# Reading side chains at the surface of an archaeal sliding clamp

A methionine sits in a long loop of the archaeal DNA polymerase sliding clamp, offering a flexible, nonpolar side chain to a binding partner. This clamp is our target, and the binder is a helical miniprotein of 64 residues. All structures and binding effects described here are computed, and none is measured.

Target sequence: MKVTFPQAKELKNILPTVVSFLSEGTFKANKDGIFLSSLDPANVAVILLDLYNNMFTEFEVDEEEKFTINLEDLKKILTRAKLKDQLTISTDKEKNKLLIEIKSKARKLFSLPLIESEGNFMELPSLDLPIKVEMDSKAFYDIIESAKVIADEIKLIADPNGPKISFVAEGELKDMKIDLTPQDESVLSMEVPSKASARYSVDYLYKLSKVAIISDTLLFRLDSGKPIWIDYKSTDKFKFGFVLAPRE

Starting binder: PLSPEVRRAFEEFLRRLKAAGLPPEDSEFVRKLRAFADDPDTSDDKLLRRLKFFRDLFAPVLDR

A model of the two together, with the target as the first chain:
């Protein structure tokens, strides 16, 4: 495969969050785009990255292929790219390498070994999670950052009477409650057809929420005692998603 | 360590994954999950929570 990002900005802004969960990444490339879907080492979260073919100014993918790379090494190479630099990534099957070209005033060419492994790509079916909230990404980050000061778990309580979503964190000496309603400026839409509650790791949500820099809005979906599914997206260019197991 | 009841539930879960055409028996996913189940520090509660997560993720194909 060979693909060209018109600028390195999106990948540079996404990759640190991916690396905070994964050391190796298995990518699937096909006619629709480049995809990652992997469990974290603790098997409590699935990290999802969709880079749609419309994101690229050049997109050369014939047959579906998978490749595995060290993500920390990719992140280190990308420190050599400025946000507006053009980025071309290709696979060299004969040399078993990923080639990374950064074009600014000068052209820089780097390579990484492709890791020979079965990989960590996991196909997920669609889940139907009935509680749905679309909101400002930065507002969500602020809620999680506030909860991080208080406790290591956050409880989400969905109440169809309102409707309302409550974020509750309780520590030994401190607590927090933050309520969201459709009237809040940070909330673009809220669907709460039934009452629900679940608890989630604040540490995991905090790491995930740092990706807010790439998208103004997110959608989260949940149900009682089920995984929370969170998507950050840019129209038809990319989607960064997470599925996180509940603590309860 | 796991009780016999929870060990049986674990093995049944793996059987259902295989029947549904999900990751191969020798995949990294299955190997890691078996290592977790065999760890003496893994309690029934820890294993059951992890199995619940995977059942929820794969419910559309496991609950048919």
């Amino acid at each position: 495969m060979k693909v060209t990002f018109p600028q390195a900005k999106e990948l540079k802004n996404i990759l640190p969050t991916v690396v905070s969960f994964l050391s190796e990444g298995t990518f699937k490339a096909n006619k629709d785009g480049i995809f990652l879907s992997s469990l974290d080492p603790a098997n409590v979260a699935v990290i999802l990255l969709d880079l749609y073919n419309n994101m690229f100014t050049e997109f050369e993918v014939d047959e579906e292929e998978k490749f595995t790379i060290n993500l920390e090494d990719l992140k280190k190479i990308l420190t050599r790219a400025k946000l507006k630099d053009q980025l071309t990534i290709s696979t060299d099957k004969e040399k078993n390498k990923l080639l990374i070209e950064i074009k600014s005033k000068a052209r820089k060419l780097f390579s990484l070994p492709l890791i020979e492994s079965e990989g960590n790509f996991m196909e997920l079916p669609s889940l139907d999670l009935p509680i749905k909230v679309e909101m400002d990404s930065k507002a969500f980050y602020d809620i999680i950052e506030s909860a991080k000061v208080i406790a290591d778990e956050i409880k989400l309580i969905a109440d169809p009477n309102g409707p309302k979503i409550s974020f509750v964190a309780e520590g030994e000496l401190k607590d927090m409650k933050i309520d969201l309603t459709p009237q809040d400026e940070s909330v673009l839409s809220m669907e709460v057809p039934s009452k629900a509650s679940a608890r989630y790791s604040v540490d995991y949500l905090y790491k995930l929420s740092k990706v807010a820099i790439i998208s103004d809005t997110l959608l989260f979906r949940l149900d009682s005692g089920k995984p929370i599914w969170i998507d950050y997206k840019s129209t038809d260019k990319f989607k960064f998603g997470f599925v996180l197991a509940p603590r309860e | 360590p796991l009780s016999p009841e929870v060990r049986r539930a674990f093995e049944e879960f793996l059987r259902r994954l295989k029947a549904a055409g999900l990751p191969p028996e020798d995949s990294e996913f299955v190997r890691k999950l078996r290592a977790f189940a065999d760890d003496p520090d893994t309690s029934d509660d820890k294993l059951l929570r992890r199995l619940k997560f995977f059942r929820d993720l794969f419910a559309p194909v496991l609950d048919r």

The methionine is target M122. Nearby lie nonpolar L39, L124, P125 and P227, polar N43, and charged E118 and K226. The binder faces them with its second and third helices. Substitutions always refer to the binder, and each variant is built on the running best and compared with it.

## 1. E28Q, F53M, P60D

This set is predicted to be severely damaging, and the variant cannot be placed reliably on the target. Binder E28 had a backbone hydrogen bond to target E118, F53 lay against target N43, V44, P227 and A245, and P60 met target P125 and L127. Losing a ring and putting charge beside nonpolar residues could both hurt. The starting design remains the running best.

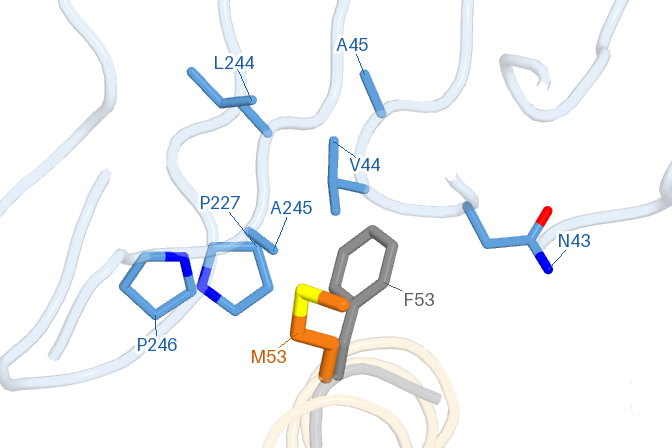
F53M laid onto the earlier pose near target N43, V44, P227 and A245, with the old side chain gray, the new one orange and the target blue. The close-ups each come from a single predicted structure, whose polar contacts are dashed; the text goes by what most predictions agree on, which may be fewer bonds.

## 2. S27P, F54L

The pair is predicted to be very damaging, leaving no trustworthy binding arrangement. Binder S27 only grazed target E118, whereas F54 rested against target L39 and N43. Leucine may cover that surface less well, or proline may distort the loop before helix 2. Neither is kept.

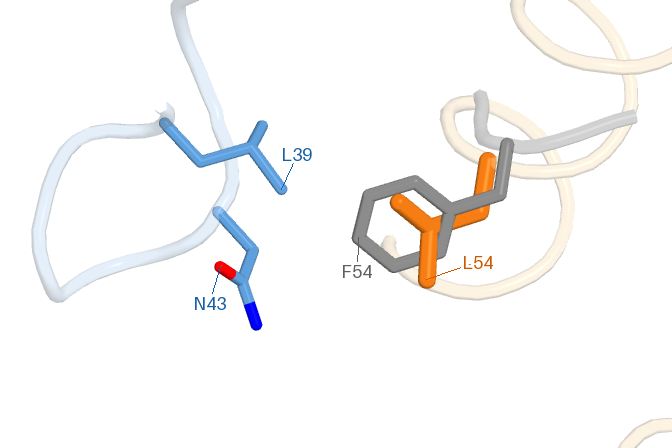
F54L beside target L39 and N43.

## 3. F29L, K52R, F53L

Heavy damage is predicted, and the binder's placement becomes uncertain. Binder F29 contacted target L39 and M122, and K52 hydrogen-bonded to the backbone of target G225. Arginine can still donate such a bond, so shrinking the rings at 29 and 53 seems the likelier cause. All are dropped.

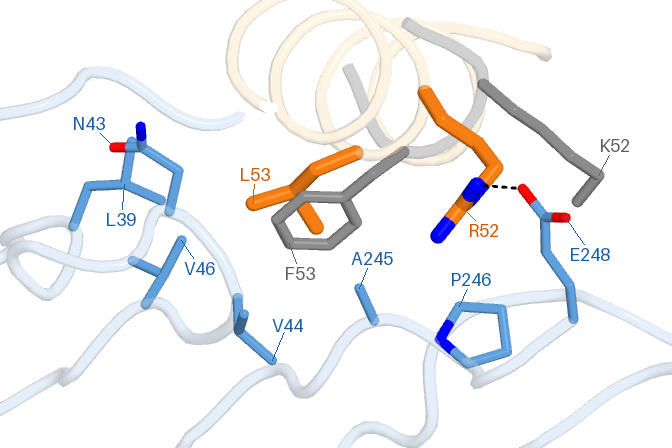
F53L and K52R, with target N43, V44, V46 and A245.

## 4. F54H, D56E

Together these are predicted to be strongly damaging, with no dependable docking. Histidine puts a polar ring where binder F54 met target L39. Glutamate keeps the charge that paired binder D56 with target K226, but its extra length may disturb the fit against target P227. The running best stands.

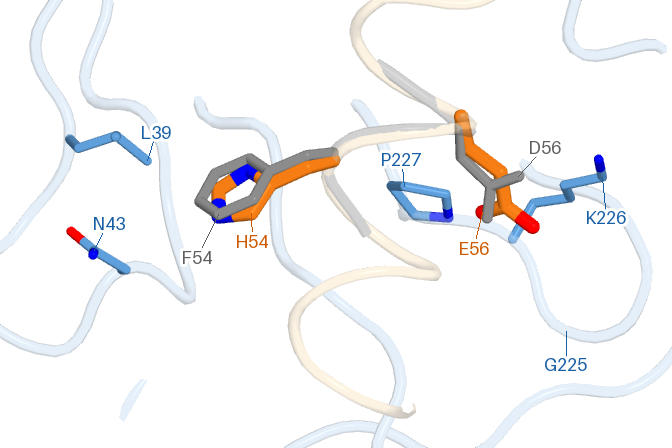
D56E and F54H laid onto the earlier pose, near target L39, N43, K226 and P227.

## 5. E28N, F53L, F54M

This combination is predicted to be badly damaging and is discarded. No convincing complex emerges. Both binder rings flanking target N43 become aliphatic, which suggests that nonpolar character alone is insufficient, although the change at 28 may contribute.

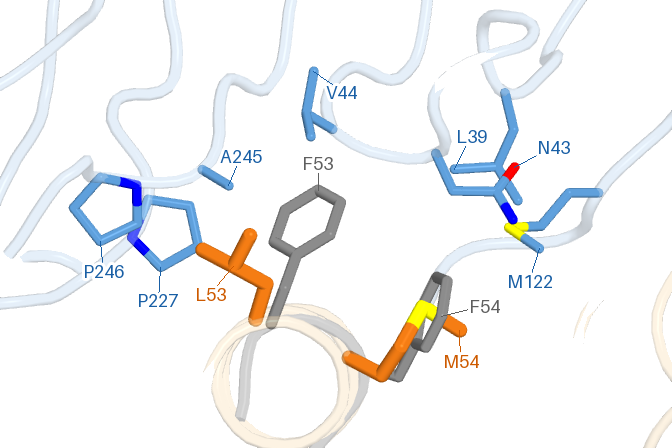
F53L and F54M laid onto the earlier pose, near target L39, N43, V44 and P227.

## 6. E28F, L57K, F58R

The prediction is again severely damaging, with the binder's position unresolved. Binder L57 lay against target L124 and V243, and F58 against target M122, L124 and P125. Charged groups are costly to bury in such a patch, a plausible cause that cannot be separated from E28F. Nothing carries forward.

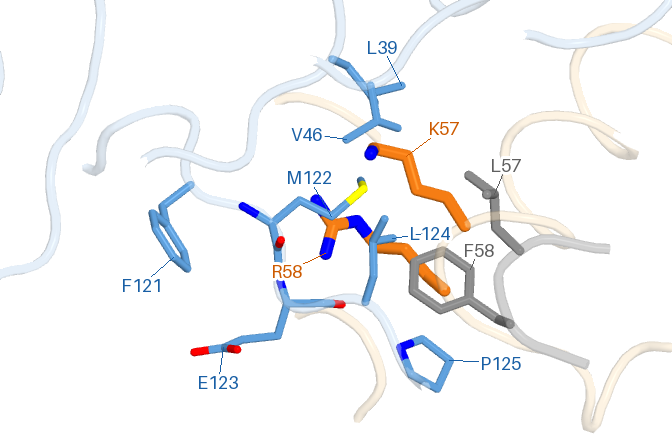
F58R and L57K laid onto the earlier pose, near target M122, L124 and P125.

## 7. A9E, K32R

These substitutions are predicted to be advantageous, and both enter the running best. Binder position 9 makes no lasting contact before or after. K32 made none either, but R32 lies against target P41 and hydrogen-bonds to target N43 and the backbone of D40 and P41. Arginine's multiple donors suit this loop and probably explain the gain, though R32 is not tested alone.

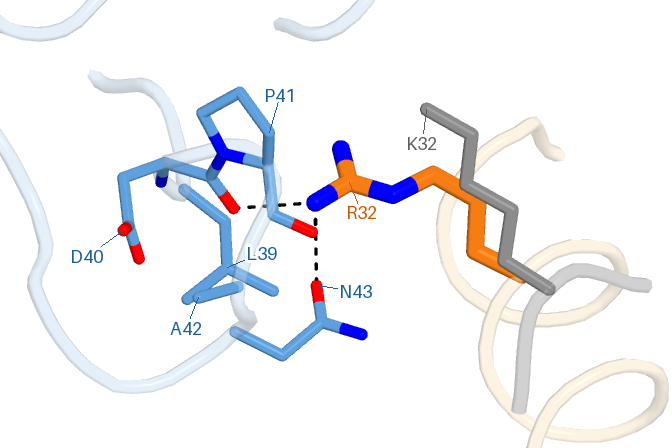
K32R beside target D40, P41 and N43.

## 8. D26K, R32K, F53N

Here the changes are predicted to be highly damaging, and no reliable complex forms. Binder D26 only brushed target E118. Lysine at 32 gives up the arginine, yet the starting design docked with lysine there. Suspicion therefore falls on the small, polar N53 or the charge reversal at 26. The running best is unchanged.

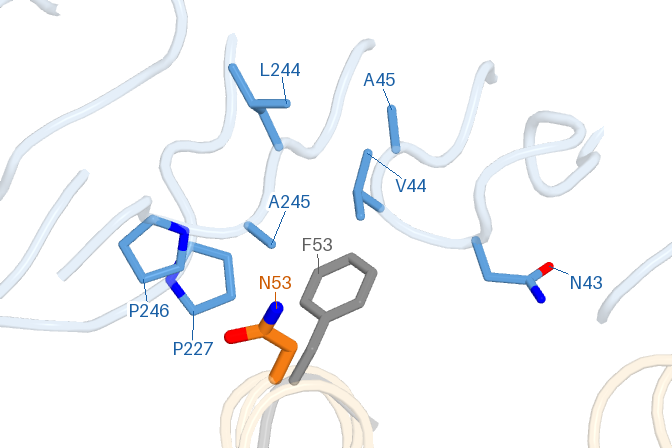
F53N laid onto the earlier pose, near target N43, V44, P227 and A245.

## 9. F29W, R50V

An advantageous effect is predicted, and both substitutions are kept. Binder F29 touched target L39 in the running best, whereas W29 lies against target M122. V50 loses the arginine's hydrogen bond to the backbone of target A42 but still meets N43. Meanwhile, binder F53 gains target A45 and V46, and F54 gains M122. Better nonpolar packing seems to outweigh the lost bond.

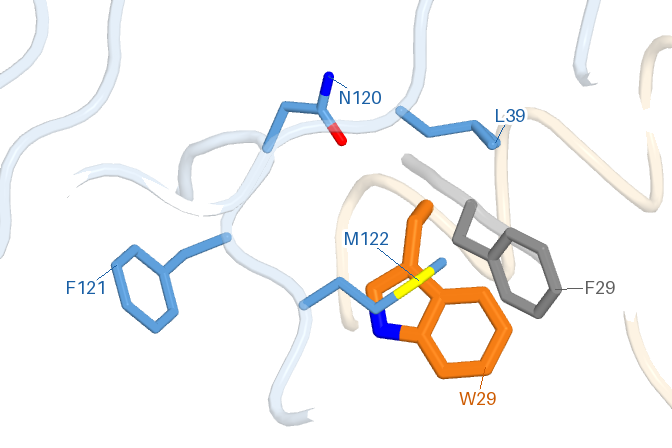
F29W with target L39, N120, F121 and M122.

## 10. F36W, L57Y

This pair is predicted to be seriously damaging and is set aside. Binder position 36 only skims the target with either ring. L57 touched target L124, and Y57 also reaches V46, P125, L127 and V243. However, binder P60 loses target P125 and L127, and E28 trades contact with target N120 for a backbone hydrogen bond to E118. Tyrosine may crowd out its neighbor: a side chain can touch more while the design fares worse.

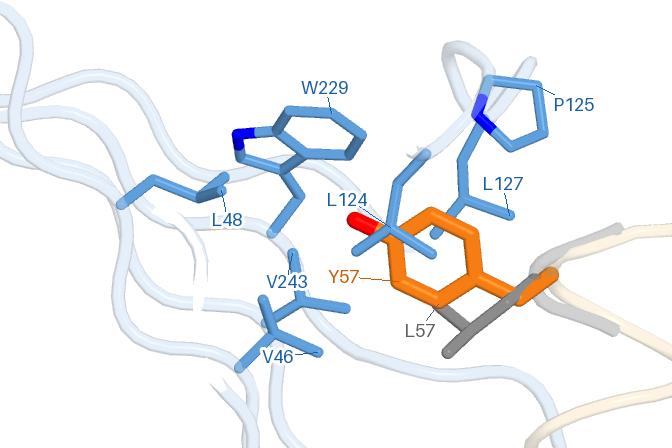
L57Y among target V46, L124, P125, L127 and V243.

## 11. E28Q, F53I

The variant is predicted to be deeply damaging, and its docking is uncertain. Binder E28 lay against target G119 and N120, while F53 spanned target N43 through V46, P227, V243 and A245. Branched isoleucine probably cannot fill the same space, though the lost charge at 28 may matter too. Neither is retained.

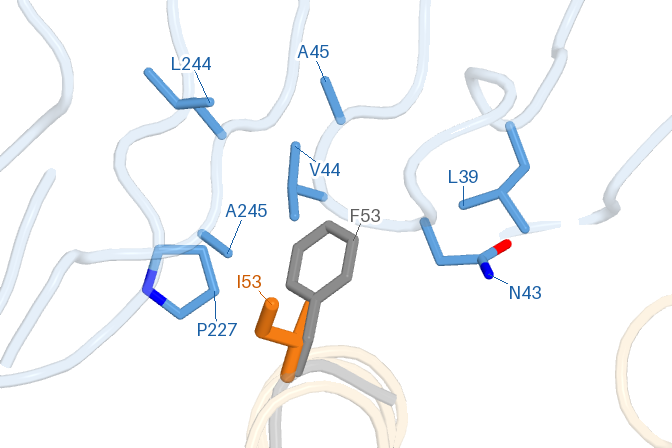
F53I laid onto the earlier pose, near target N43, V44, P227 and A245.

## 12. P23D, F58M, D63N

This set is predicted to be advantageous and becomes part of the running best. Binder positions 23 and 63 have no persistent contacts in either form. M58 keeps target M122 and P125 but loses L124. Binder L57 gains target M122, R31 settles against target E118, and E28 leaves target G119 and N120 for a salt bridge with K66. Flexible methionine may let the interface adjust, but the credit cannot be assigned.

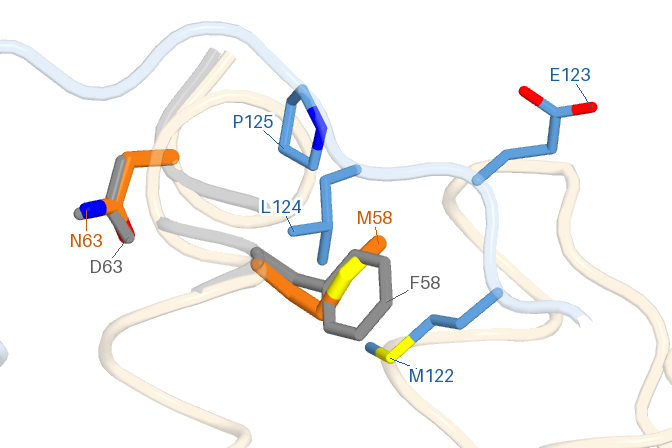
F58M and D63N, with target M122, L124 and P125.

## 13. R31E, F53S, L57V

Severe damage is predicted, with no credible placement of the binder. R31E turns a salt bridge with target E118 into a likely repulsion. Serine removes the ring at 53, and valine shortens the side chain that met target M122 and L124. Any could be responsible, and all are dropped.

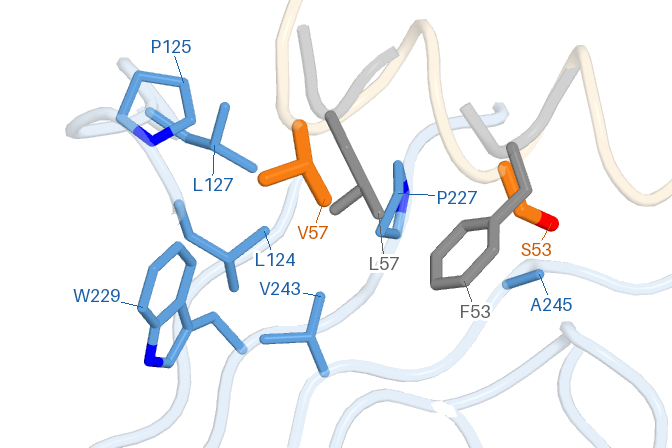
F53S and L57V laid onto the earlier pose, near target L124, P227, V243 and A245.

## 14. E28M, R34M, F36Y

These are predicted to be tolerated, with no clear gain, so the running best stays. Binder M28 loses the salt bridge to target K66 but lies along target E118 through F121, while R31 loses its packing against E118. Position 34 stays out of contact, and 36 still just grazes target N43. The new packing may offset the losses, so the charge at 28 appears dispensable.

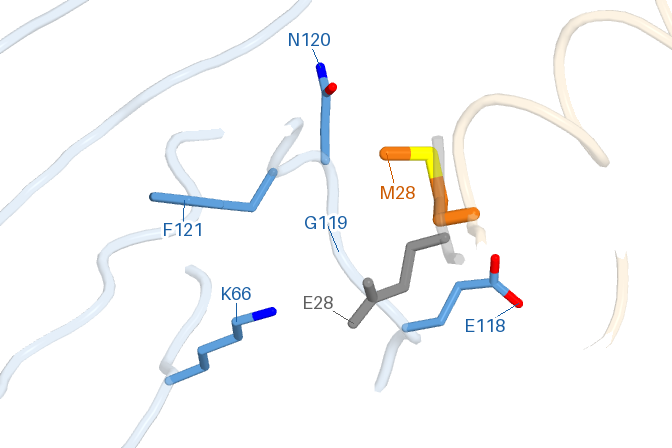
E28M with target K66, E118, G119, N120 and F121.

## 15. R31V, D56R, L57H

The changes are predicted to be gravely damaging, and the complex is no longer well defined. Valine cannot pair with target E118, arginine at 56 would face the like charge of target K226, and histidine brings polarity to the spot beside target M122 and L124. None is kept.

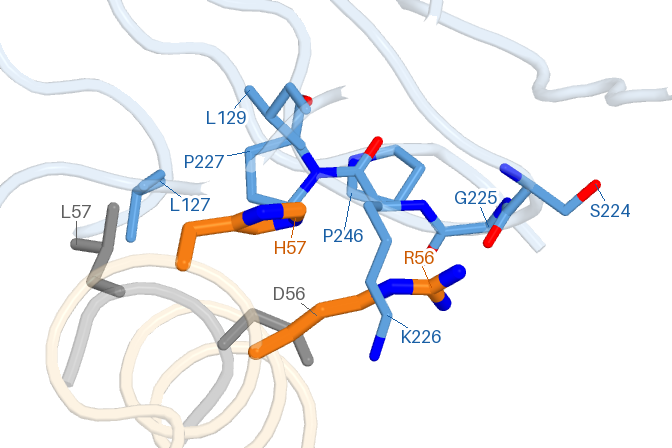
L57H and D56R laid onto the earlier pose, near target L127, K226 and P227.

## 16. K18R, S27Q, R49H

The prediction for this set is advantageous, and all carry forward. Binder positions 18 and 27 make no lasting contact before or after. R49 made none, but H49 hydrogen-bonds to the backbone of target P246 and rests against E248. This extension of the interface is the likeliest source of the gain.

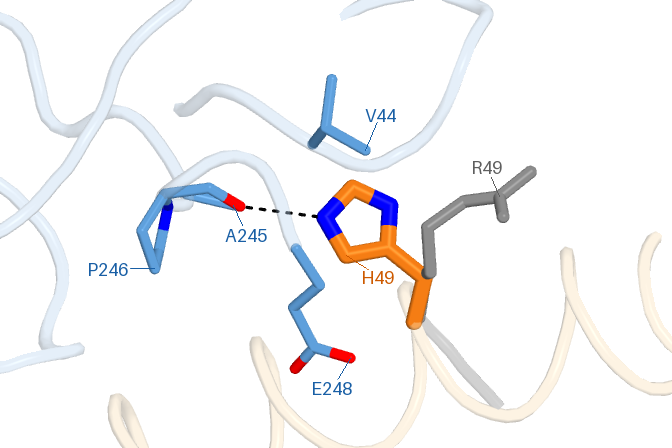
R49H with target V44, A245, P246 and E248.

## 17. F10M, L22I, S43T

The trio is predicted to be tolerated, leaving the running best in place. None of these binder positions holds a contact with the target in either form. Elsewhere, binder E28 gains a hydrogen bond to the backbone of target N120, while F54 and M58 lose target M122. These indirect shifts may cancel.

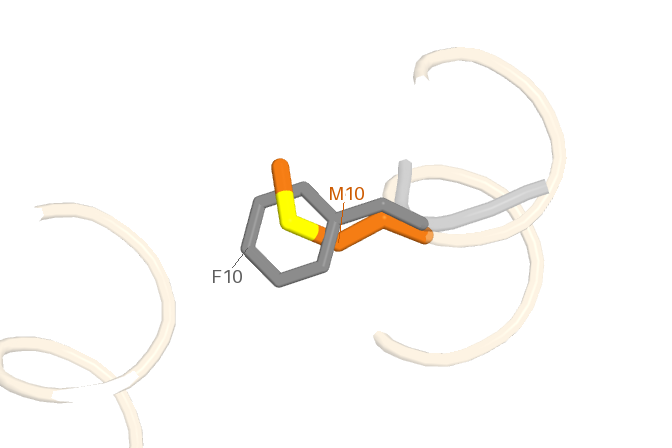
F10M, with no target residue close enough to be drawn.

## What the clamp wants from a binder

The best design overall is variant 16, which accumulates the substitutions of variants 7, 9, 12 and 16. It is predicted to bind far better than the start, with a confidently modelled interface.

Final binder: PLSPEVRREFEEFLRRLRAAGLDPEDQEWVRRLRAFADDPDTSDDKLLHVLKFFRDLMAPVLNR

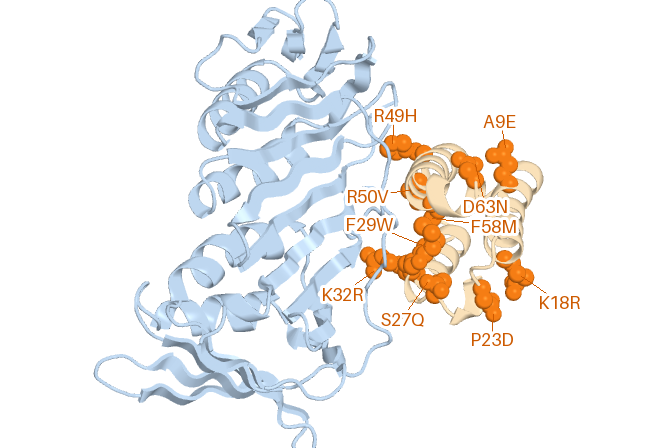
The final complex, with the target pale blue, the binder pale orange and side chains that differ from the start as orange spheres.

The predictions favor a nonpolar center on the binder's third helix. F53 spans target N43 through V46, P227, V243 and A245, and F54 meets target L39 and M122. Every variant replacing either ring fares far worse, although each carries other substitutions. Binder W29, L57 and M58 gather around target M122, while P60 and V61 cover target P125, and a compact V50 sits against target N43.

Around that center, the predictions favor well-placed polar groups. Binder R32, H49 and K52 donate or share hydrogen bonds with the target backbone at D40, P246 and G225, respectively. Binder R31 pairs with target E118, and D56 with target K226. Position 28 is more permissive, accepting glutamate or methionine.

The changes to avoid, on these predictions, are smaller or polar side chains at 53 and 54, charge at 57, 58 or 60, and charge reversal at 31 or 56. At 57, leucine is favored over the bulkier, smaller and more polar alternatives tried.